# Substitutions in a minibinder against a bacterial plasmid stabilization protein

The starting design was a 76-residue helical minibinder that laid its first helix across a bacterial plasmid stabilization protein. All structures and binding changes described here came from computational prediction, and none was observed experimentally.

Target sequence: MKSVPIMAYRVDLTERAARDLTRLYQTINAADSTLARAWFNGLETVILSLDEHPARGAAVPEDDTLRQLLHGRKGHRYRIIYAIDETNRVVTVLHIRHGSRDAFMPDEPA

Starting binder sequence: QARAFLDIFRFQARLFIRRLRRNGKKKFAEAFGDEVRRAFTSMRIGGFDDDNPDDVRKARDFIARLKAAVDEILSQ

Predicted structure:
């Protein structure tokens, strides 16, 4: 069987996603907390990993043209929301949002 | 605040440098990594202020130039 060359996707951040990351970094005090910094580094690693197999993310309930991966534990889970352009092999990270996880209920109002 | 901005600045640069490594451009990735480290250090020591539009513009300009250079190398 002939193997297809594995071409990594380009991973881009929108200005909005970069702002989301900056605000999250501040919110969890990653500058001064070793645990928060390690947690944030893990989030960055997940974003970097989107250059391979980005279709592994689940469809976003609000918009099934988007995908998401989750990072963090129950109560502190964040959604990495992104779009995949398969033609150009680009993943665009659009938002980093706090996730409210209830498997049987829709997201609560703000 | 400035620290959060600068750490995300460095993360954005890592995305572009990772593309170089993933495409076999290891020497370019090392060189651009050095440039990013110098830029990050200069901004931190120089008292980068994320409320100063000129500071933010310069950092964004650096990221844009880095992206353009990486795109150019990978297009060849």
């Amino acid at each position: 069987m002939k193997s297809v060359p594995i071409m990594a996707y380009r991973v881009d951040l929108t200005e909005r996603a970069a702002r989301d990351l900056t605000r999250l970094y501040q919110t969890i005090n990653a500058a001064d907390s070793t645990l928060a910094r390690a947690w944030f580094n893990g989030l960055e690693t997940v974003i970097l990993s989107l250059d391979e197999h980005p279709a592994r993310g689940a469809a976003v309930p609000e918009d099934d043209t988007l995908r998401q991966l989750l990072h963090g534990r129950k109560g502190h889970r964040y959604r990495i929301i992104y779009a995949i352009d398969e033609t150009n092999r680009v993943v665009t990270v659009l938002h980093i949002r706090h996730g409210s996880r209830d498997a049987f209920m829709p997201d609560e109002p703000a | 605040q400035a620290r959060a901005f600068l750490d995300i600045f460095r993360f954005q640069a890592r995305l572009f440098i990772r593309r170089l490594r993933r495409n076999g451009k290891k020497k370019f990735a090392e060189a651009f990594g050095d440039e990013v480290r110098r830029a990050f250090t200069s901004m931190r020591i120089g008292g980068f202020d994320d409320d100063n539009p000129d500071d933010v513009r310069k950092a964004r300009d650096f990221i844009a130039r880095l992206k353009a250079a990486v795109d150019e190398i990978l297009s060849q």

Binder Ala4 and Asp7 lay against target Tyr25, while binder Ile8, Phe11 and Leu15 covered a largely hydrophobic surface that included target Leu13, Leu21 and Leu48. Binder Arg14, Arg18 and Arg22 formed salt bridges with acidic target residues. Each step substituted binder residues in the baseline, the best design up to that point.

## Step 1: glutamine 12 to isoleucine

Predicted binding was essentially unchanged, and the baseline stayed. Gln12, on the first helix, had only grazed target Leu13 and Ala18, and isoleucine likewise grazed Leu13. Binder Arg19 gained a salt bridge to target Asp12, without evident benefit.

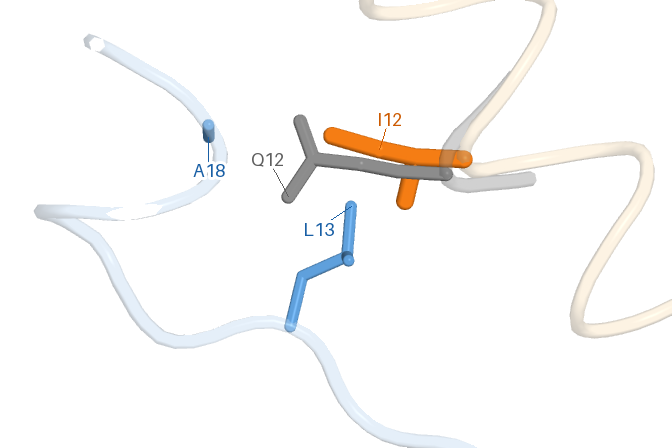
Glutamine 12 to isoleucine near target Leu13 and Ala18, with the old side chain gray, the new one orange and target residues blue. Here and below, any dashes link polar atoms that lie close in one sampled model; only those that persist from model to model count as bonds in the text.

## Step 2: phenylalanine 5 to isoleucine and phenylalanine 11 to leucine

This pair was predicted to bind more tightly and became the baseline. Position 5 only brushed target Thr22 before and after. Leu11 kept the phenylalanine's contacts with target Leu13, Glu44 and Leu48 but gave up Leu21 and Ile47, while binder Arg14 gained contact with target Leu48. The smaller side chain may have let the helix settle better, although neither substitution was tested alone.

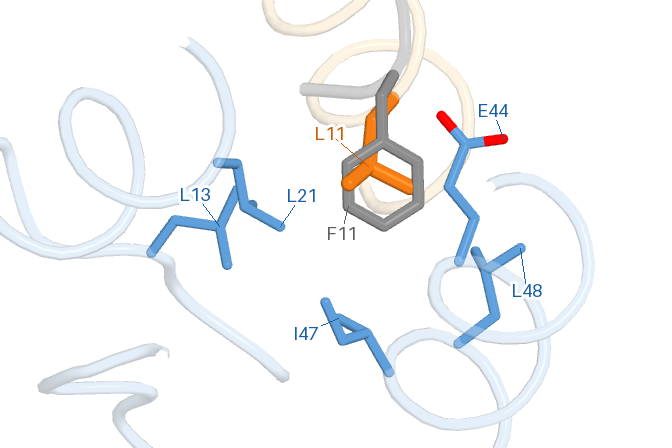
Phenylalanine 11 to leucine among target Leu13, Leu21, Glu44, Ile47 and Leu48.

## Step 3: arginine 18 to asparagine and arginine 19 to aspartate

Predicted binding was much weaker. Binder Arg18 had formed a salt bridge with target Asp51 and a hydrogen bond to the backbone of target Leu48; the short, neutral asparagine made neither. Asp19 removed a like-charge pairing with target Arg10, so the loss of Arg18 seemed the likelier cause.

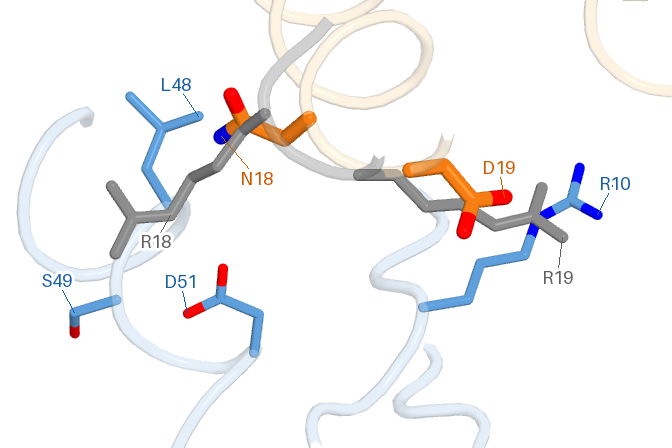
Arginine 18 to asparagine and arginine 19 to aspartate near target Arg10, Leu48 and Asp51.

## Step 4: leucine 15 to isoleucine and arginine 18 to methionine

The variant ranked far worse. Binder Ile15 still met target Val11 and Leu13 but no longer reached Leu48. Binder Met18 lay against target Val11, Leu48 and Asp51 without the salt bridge or hydrogen bond. Together with step 3, this suggested that position 18 needed arginine's polar tip as well as its length, although Ile15 may have contributed.

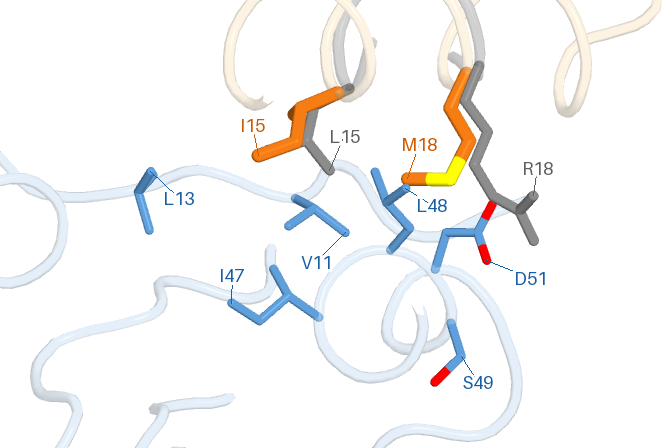
Leucine 15 to isoleucine and arginine 18 to methionine near target Val11, Leu13, Leu48 and Asp51.

## Step 5: leucine 11 to tryptophan and aspartate 50 to serine

By the model, this design was far less likely to bind, and it could not be placed reliably. Binder Asp50, in a loop, had scarcely reached target Gln26, whereas Leu11 sat mid-interface. Tryptophan was plausibly too bulky for the space beside target Leu13 and Leu48.

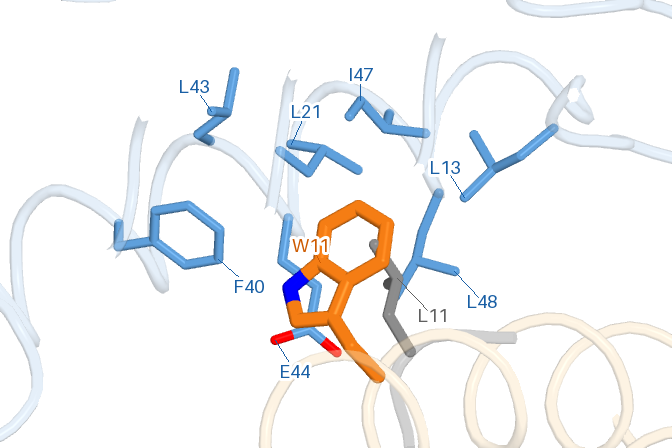
Leucine 11 to tryptophan among target Leu13, Leu21, Phe40, Glu44 and Leu48.

## Step 6: leucine 11 to methionine and glutamine 12 to valine

These substitutions sharply reduced predicted binding. Binder Met11 contacted target Leu21, Phe40 and Glu44 but left Leu13 and Leu48, and binder Arg14 also lost target Leu48. Position 12 remained marginal. Hydrophobicity alone therefore appeared insufficient at position 11, though valine's poor fit to helices could also have mattered.

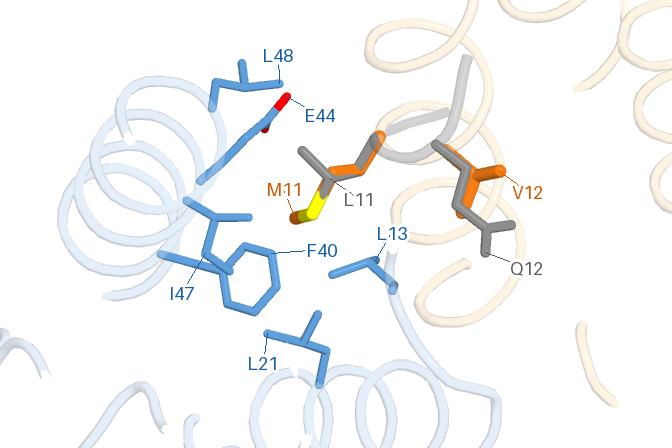
Leucine 11 to methionine and glutamine 12 to valine near target Leu13, Leu21, Phe40 and Leu48.

## Step 7: aspartate 7 to tyrosine and leucine 11 to asparagine

The model predicted much weaker binding and gave no dependable arrangement of the complex. Binder Asp7 had hydrogen-bonded to target Tyr25. A large ring there might have crowded the interface, or polar Asn11 might have been poorly suited to the target's leucines.

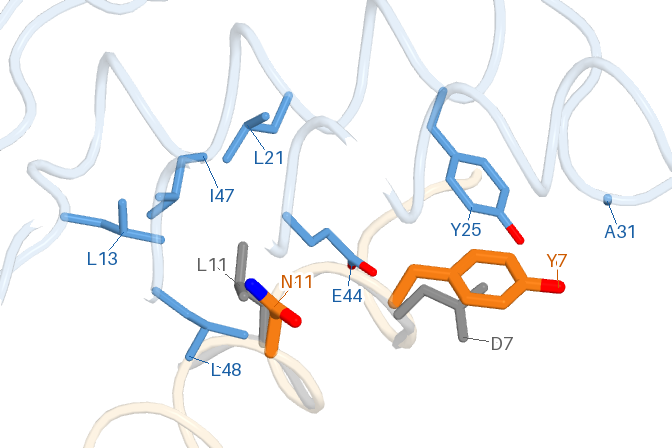
Aspartate 7 to tyrosine and leucine 11 to asparagine, overlaid on the earlier pose near target Leu13, Tyr25 and Leu48.

## Step 8: arginine 14 to phenylalanine and leucine 15 to tyrosine

Binding became far less likely by the model, with the binder's position uncertain. Phenylalanine could not replace the salt bridge from binder Arg14 to target Glu44, and tyrosine may have been too large where binder Leu15 had met target Val11, Leu13 and Leu48.

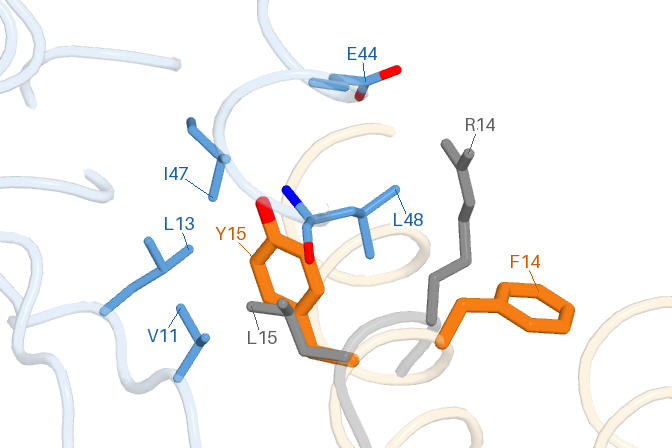
Arginine 14 to phenylalanine and leucine 15 to tyrosine, overlaid on the earlier pose near target Val11, Leu13, Glu44 and Leu48.

## Step 9: isoleucine 5 to alanine and glutamine 12 to glutamate

Predicted binding was greatly reduced. Both positions stayed at the fringe, Ala5 near target Thr22 and Glu12 near target Leu13 and Ala18, so the contacts did not explain the drop.

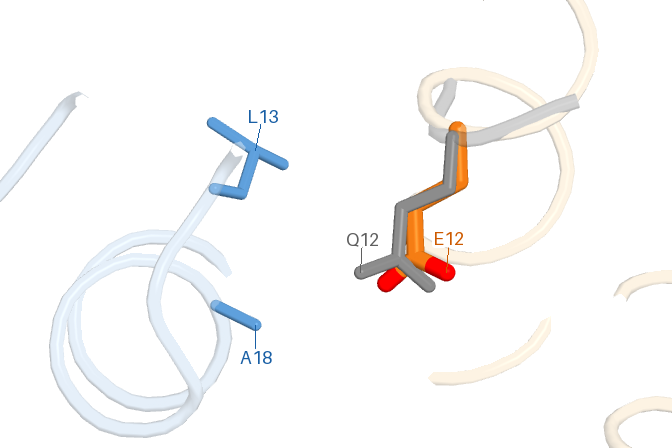
Glutamine 12 to glutamate beside target Leu13 and Ala18.

## Step 10: arginine 22 to glycine

This single substitution was predicted to bind more weakly. Binder Arg22 had rested against target Ala8 and formed salt bridges with target Asp51 and Glu52; glycine kept only a faint contact with Ala8. The lost charge pairing probably mattered, and glycine may also have loosened the helix.

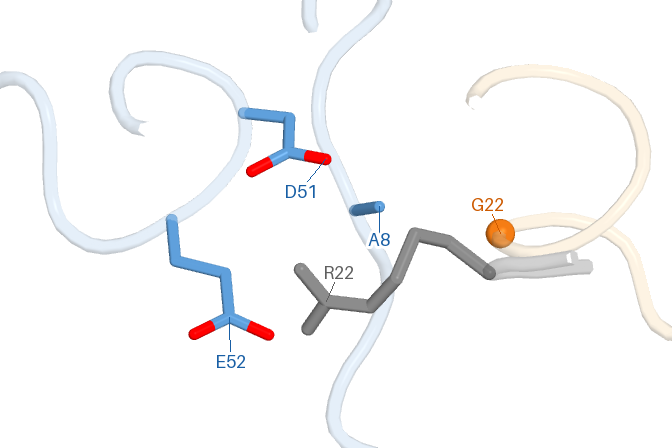
Arginine 22 to glycine near target Ala8, Asp51 and Glu52.

## Step 11: alanine 4 to serine and leucine 11 to threonine

The pair ranked far worse, and its placement on the target was unreliable. Binder Ala4 had fitted against target Thr22, Tyr25 and Gln26. Both replacements were more polar and less helix-favoring, and threonine was probably too short to fill Leu11's place.

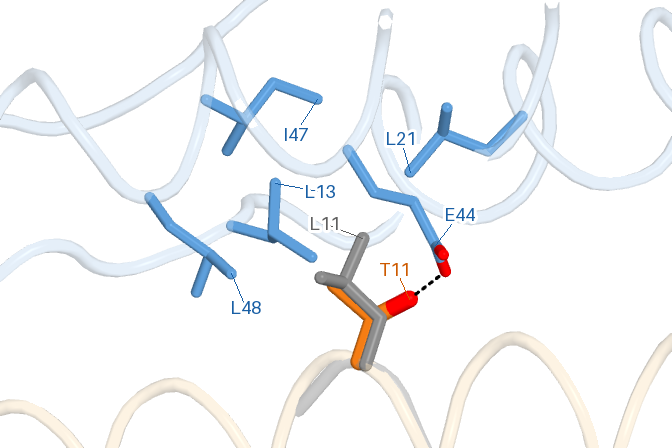
Leucine 11 to threonine among target Leu13, Leu21, Glu44, Ile47 and Leu48.

## Step 12: glutamine 12 to isoleucine

On the baseline carrying Ile5 and Leu11, this substitution made predicted binding weaker. Isoleucine pressed against target Leu13, which glutamine had only skimmed, so added hydrophobic contact did not ensure a gain. The contacts left the difference from step 1 unexplained.

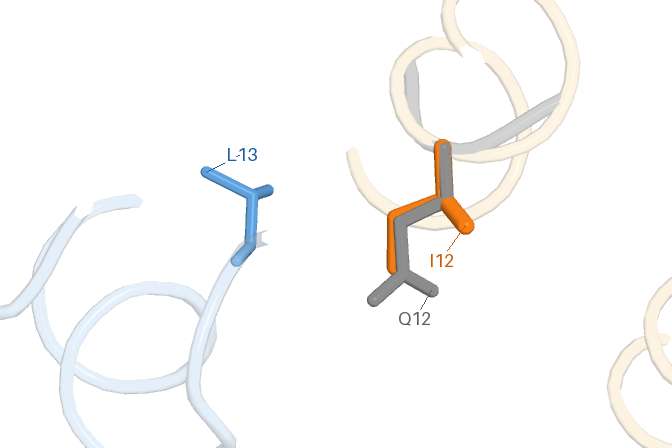
Glutamine 12 to isoleucine beside target Leu13.

## Step 13: glutamine 1 to methionine and glutamine 12 to aspartate

Much weaker binding was predicted. Met1, at the binder's previously unengaged terminus, just reached target Ala31, and binder Asp12 stayed at the edge of target Leu13. These contacts explained little, though with step 9 the result hinted that position 12 tolerated negative charge poorly.

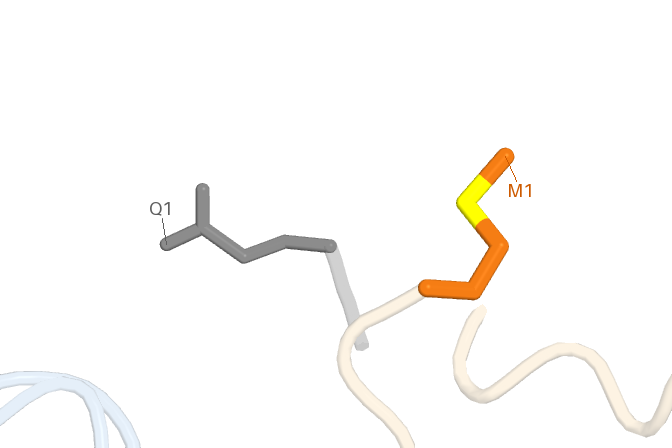
Glutamine 1 to methionine, with the old binder overlaid on the new pose and no target residue close enough to draw.

## Step 14: aspartate 7 to glutamate

Predicted binding improved, and this design became the baseline. Binder Glu7 still lay against target Tyr25, but it lost the hydrogen bond and approached the like-charged target Glu44. The contacts thus did not account for the gain; glutamate's greater preference for helices was one possible reason.

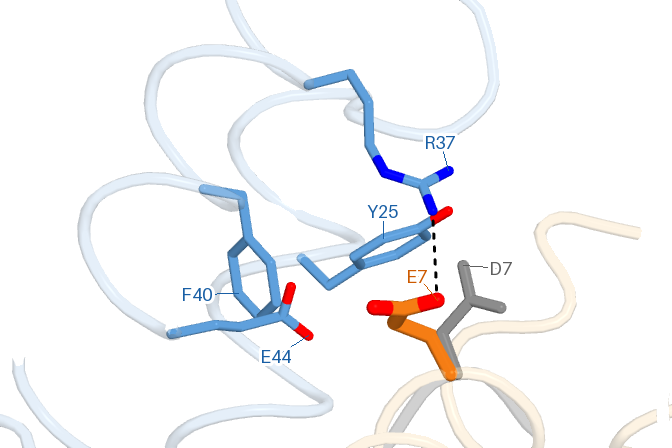
Aspartate 7 to glutamate near target Tyr25, Arg37, Phe40 and Glu44.

## Step 15: glutamine 1 to methionine and leucine 11 to phenylalanine

This combination ranked worse. Binder Met1 only brushed the target around Ala31. Binder Phe11 regained target Leu21 and Ile47, while binder Arg14 lost target Leu48, reversing changes seen in step 2. This supported leucine at position 11, although Met1 could have shared responsibility.

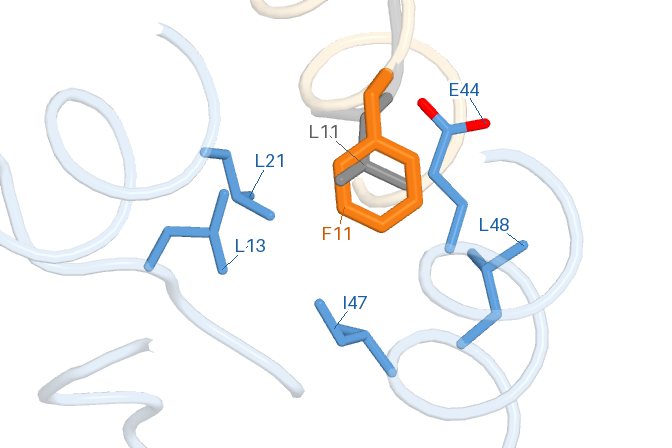
Leucine 11 to phenylalanine among target Leu13, Leu21, Glu44, Ile47 and Leu48.

## Step 16: asparagine 23 to leucine

The model rated this variant less likely to bind. Asn23, late in the first helix, had made no consistent target contact. Leucine reached target Val4 and Ala8, and binder Arg3 gained a salt bridge to target Asp32, so the contacts offered no reason for the decline.

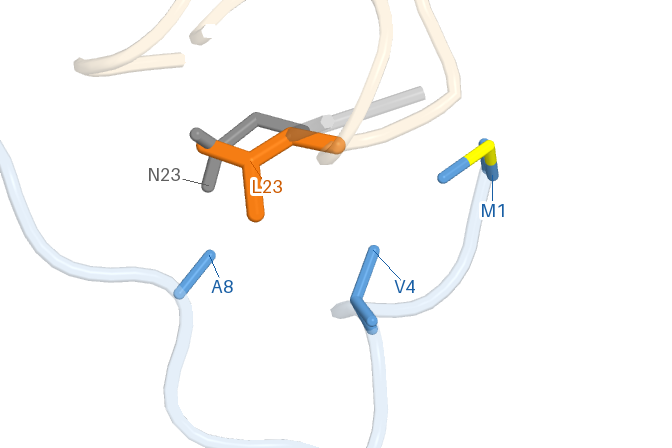
Asparagine 23 to leucine near target Met1, Val4 and Ala8.

## The resulting design

The best design came from step 14 and carried phenylalanine 5 to isoleucine, aspartate 7 to glutamate and phenylalanine 11 to leucine. It ranked far better than the start, with a confidently predicted interface.

Final binder sequence: QARAILEIFRLQARLFIRRLRRNGKKKFAEAFGDEVRRAFTSMRIGGFDDDNPDDVRKARDFIARLKAAVDEILSQ

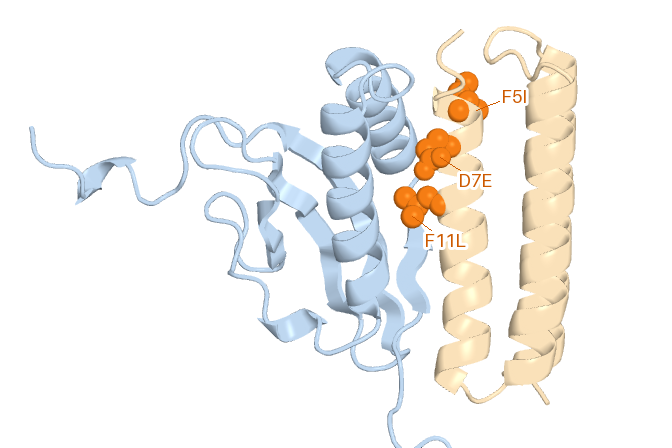
The final complex, with the target pale blue, the binder pale orange and side chains differing from the start as orange spheres.

## What the predictions favored

The predictions favored one binder helix with a central hydrophobic stripe: Ile8 against target Leu21 and Phe40, and Leu11 and Leu15 against target Leu13 and Leu48. Toward one end, small Ala4 and acidic Glu7 met target Tyr25. Toward the other, long, positively charged side chains suited the target's acidic residues, with binder Arg14 at Glu44, Arg18 at Asp51 and the Leu48 backbone, and Arg22 at Asp51 and Glu52.

Designs fared worse in the model when they lost these arginines, replaced Leu11 or Leu15, put an acid at position 12 or added hydrophobic residues at the margins. Most of that evidence came from paired substitutions, and Ile8 was never varied. Overall, the predictions favored well-fitting aliphatic side chains flanked by arginines over simply enlarging the contact surface.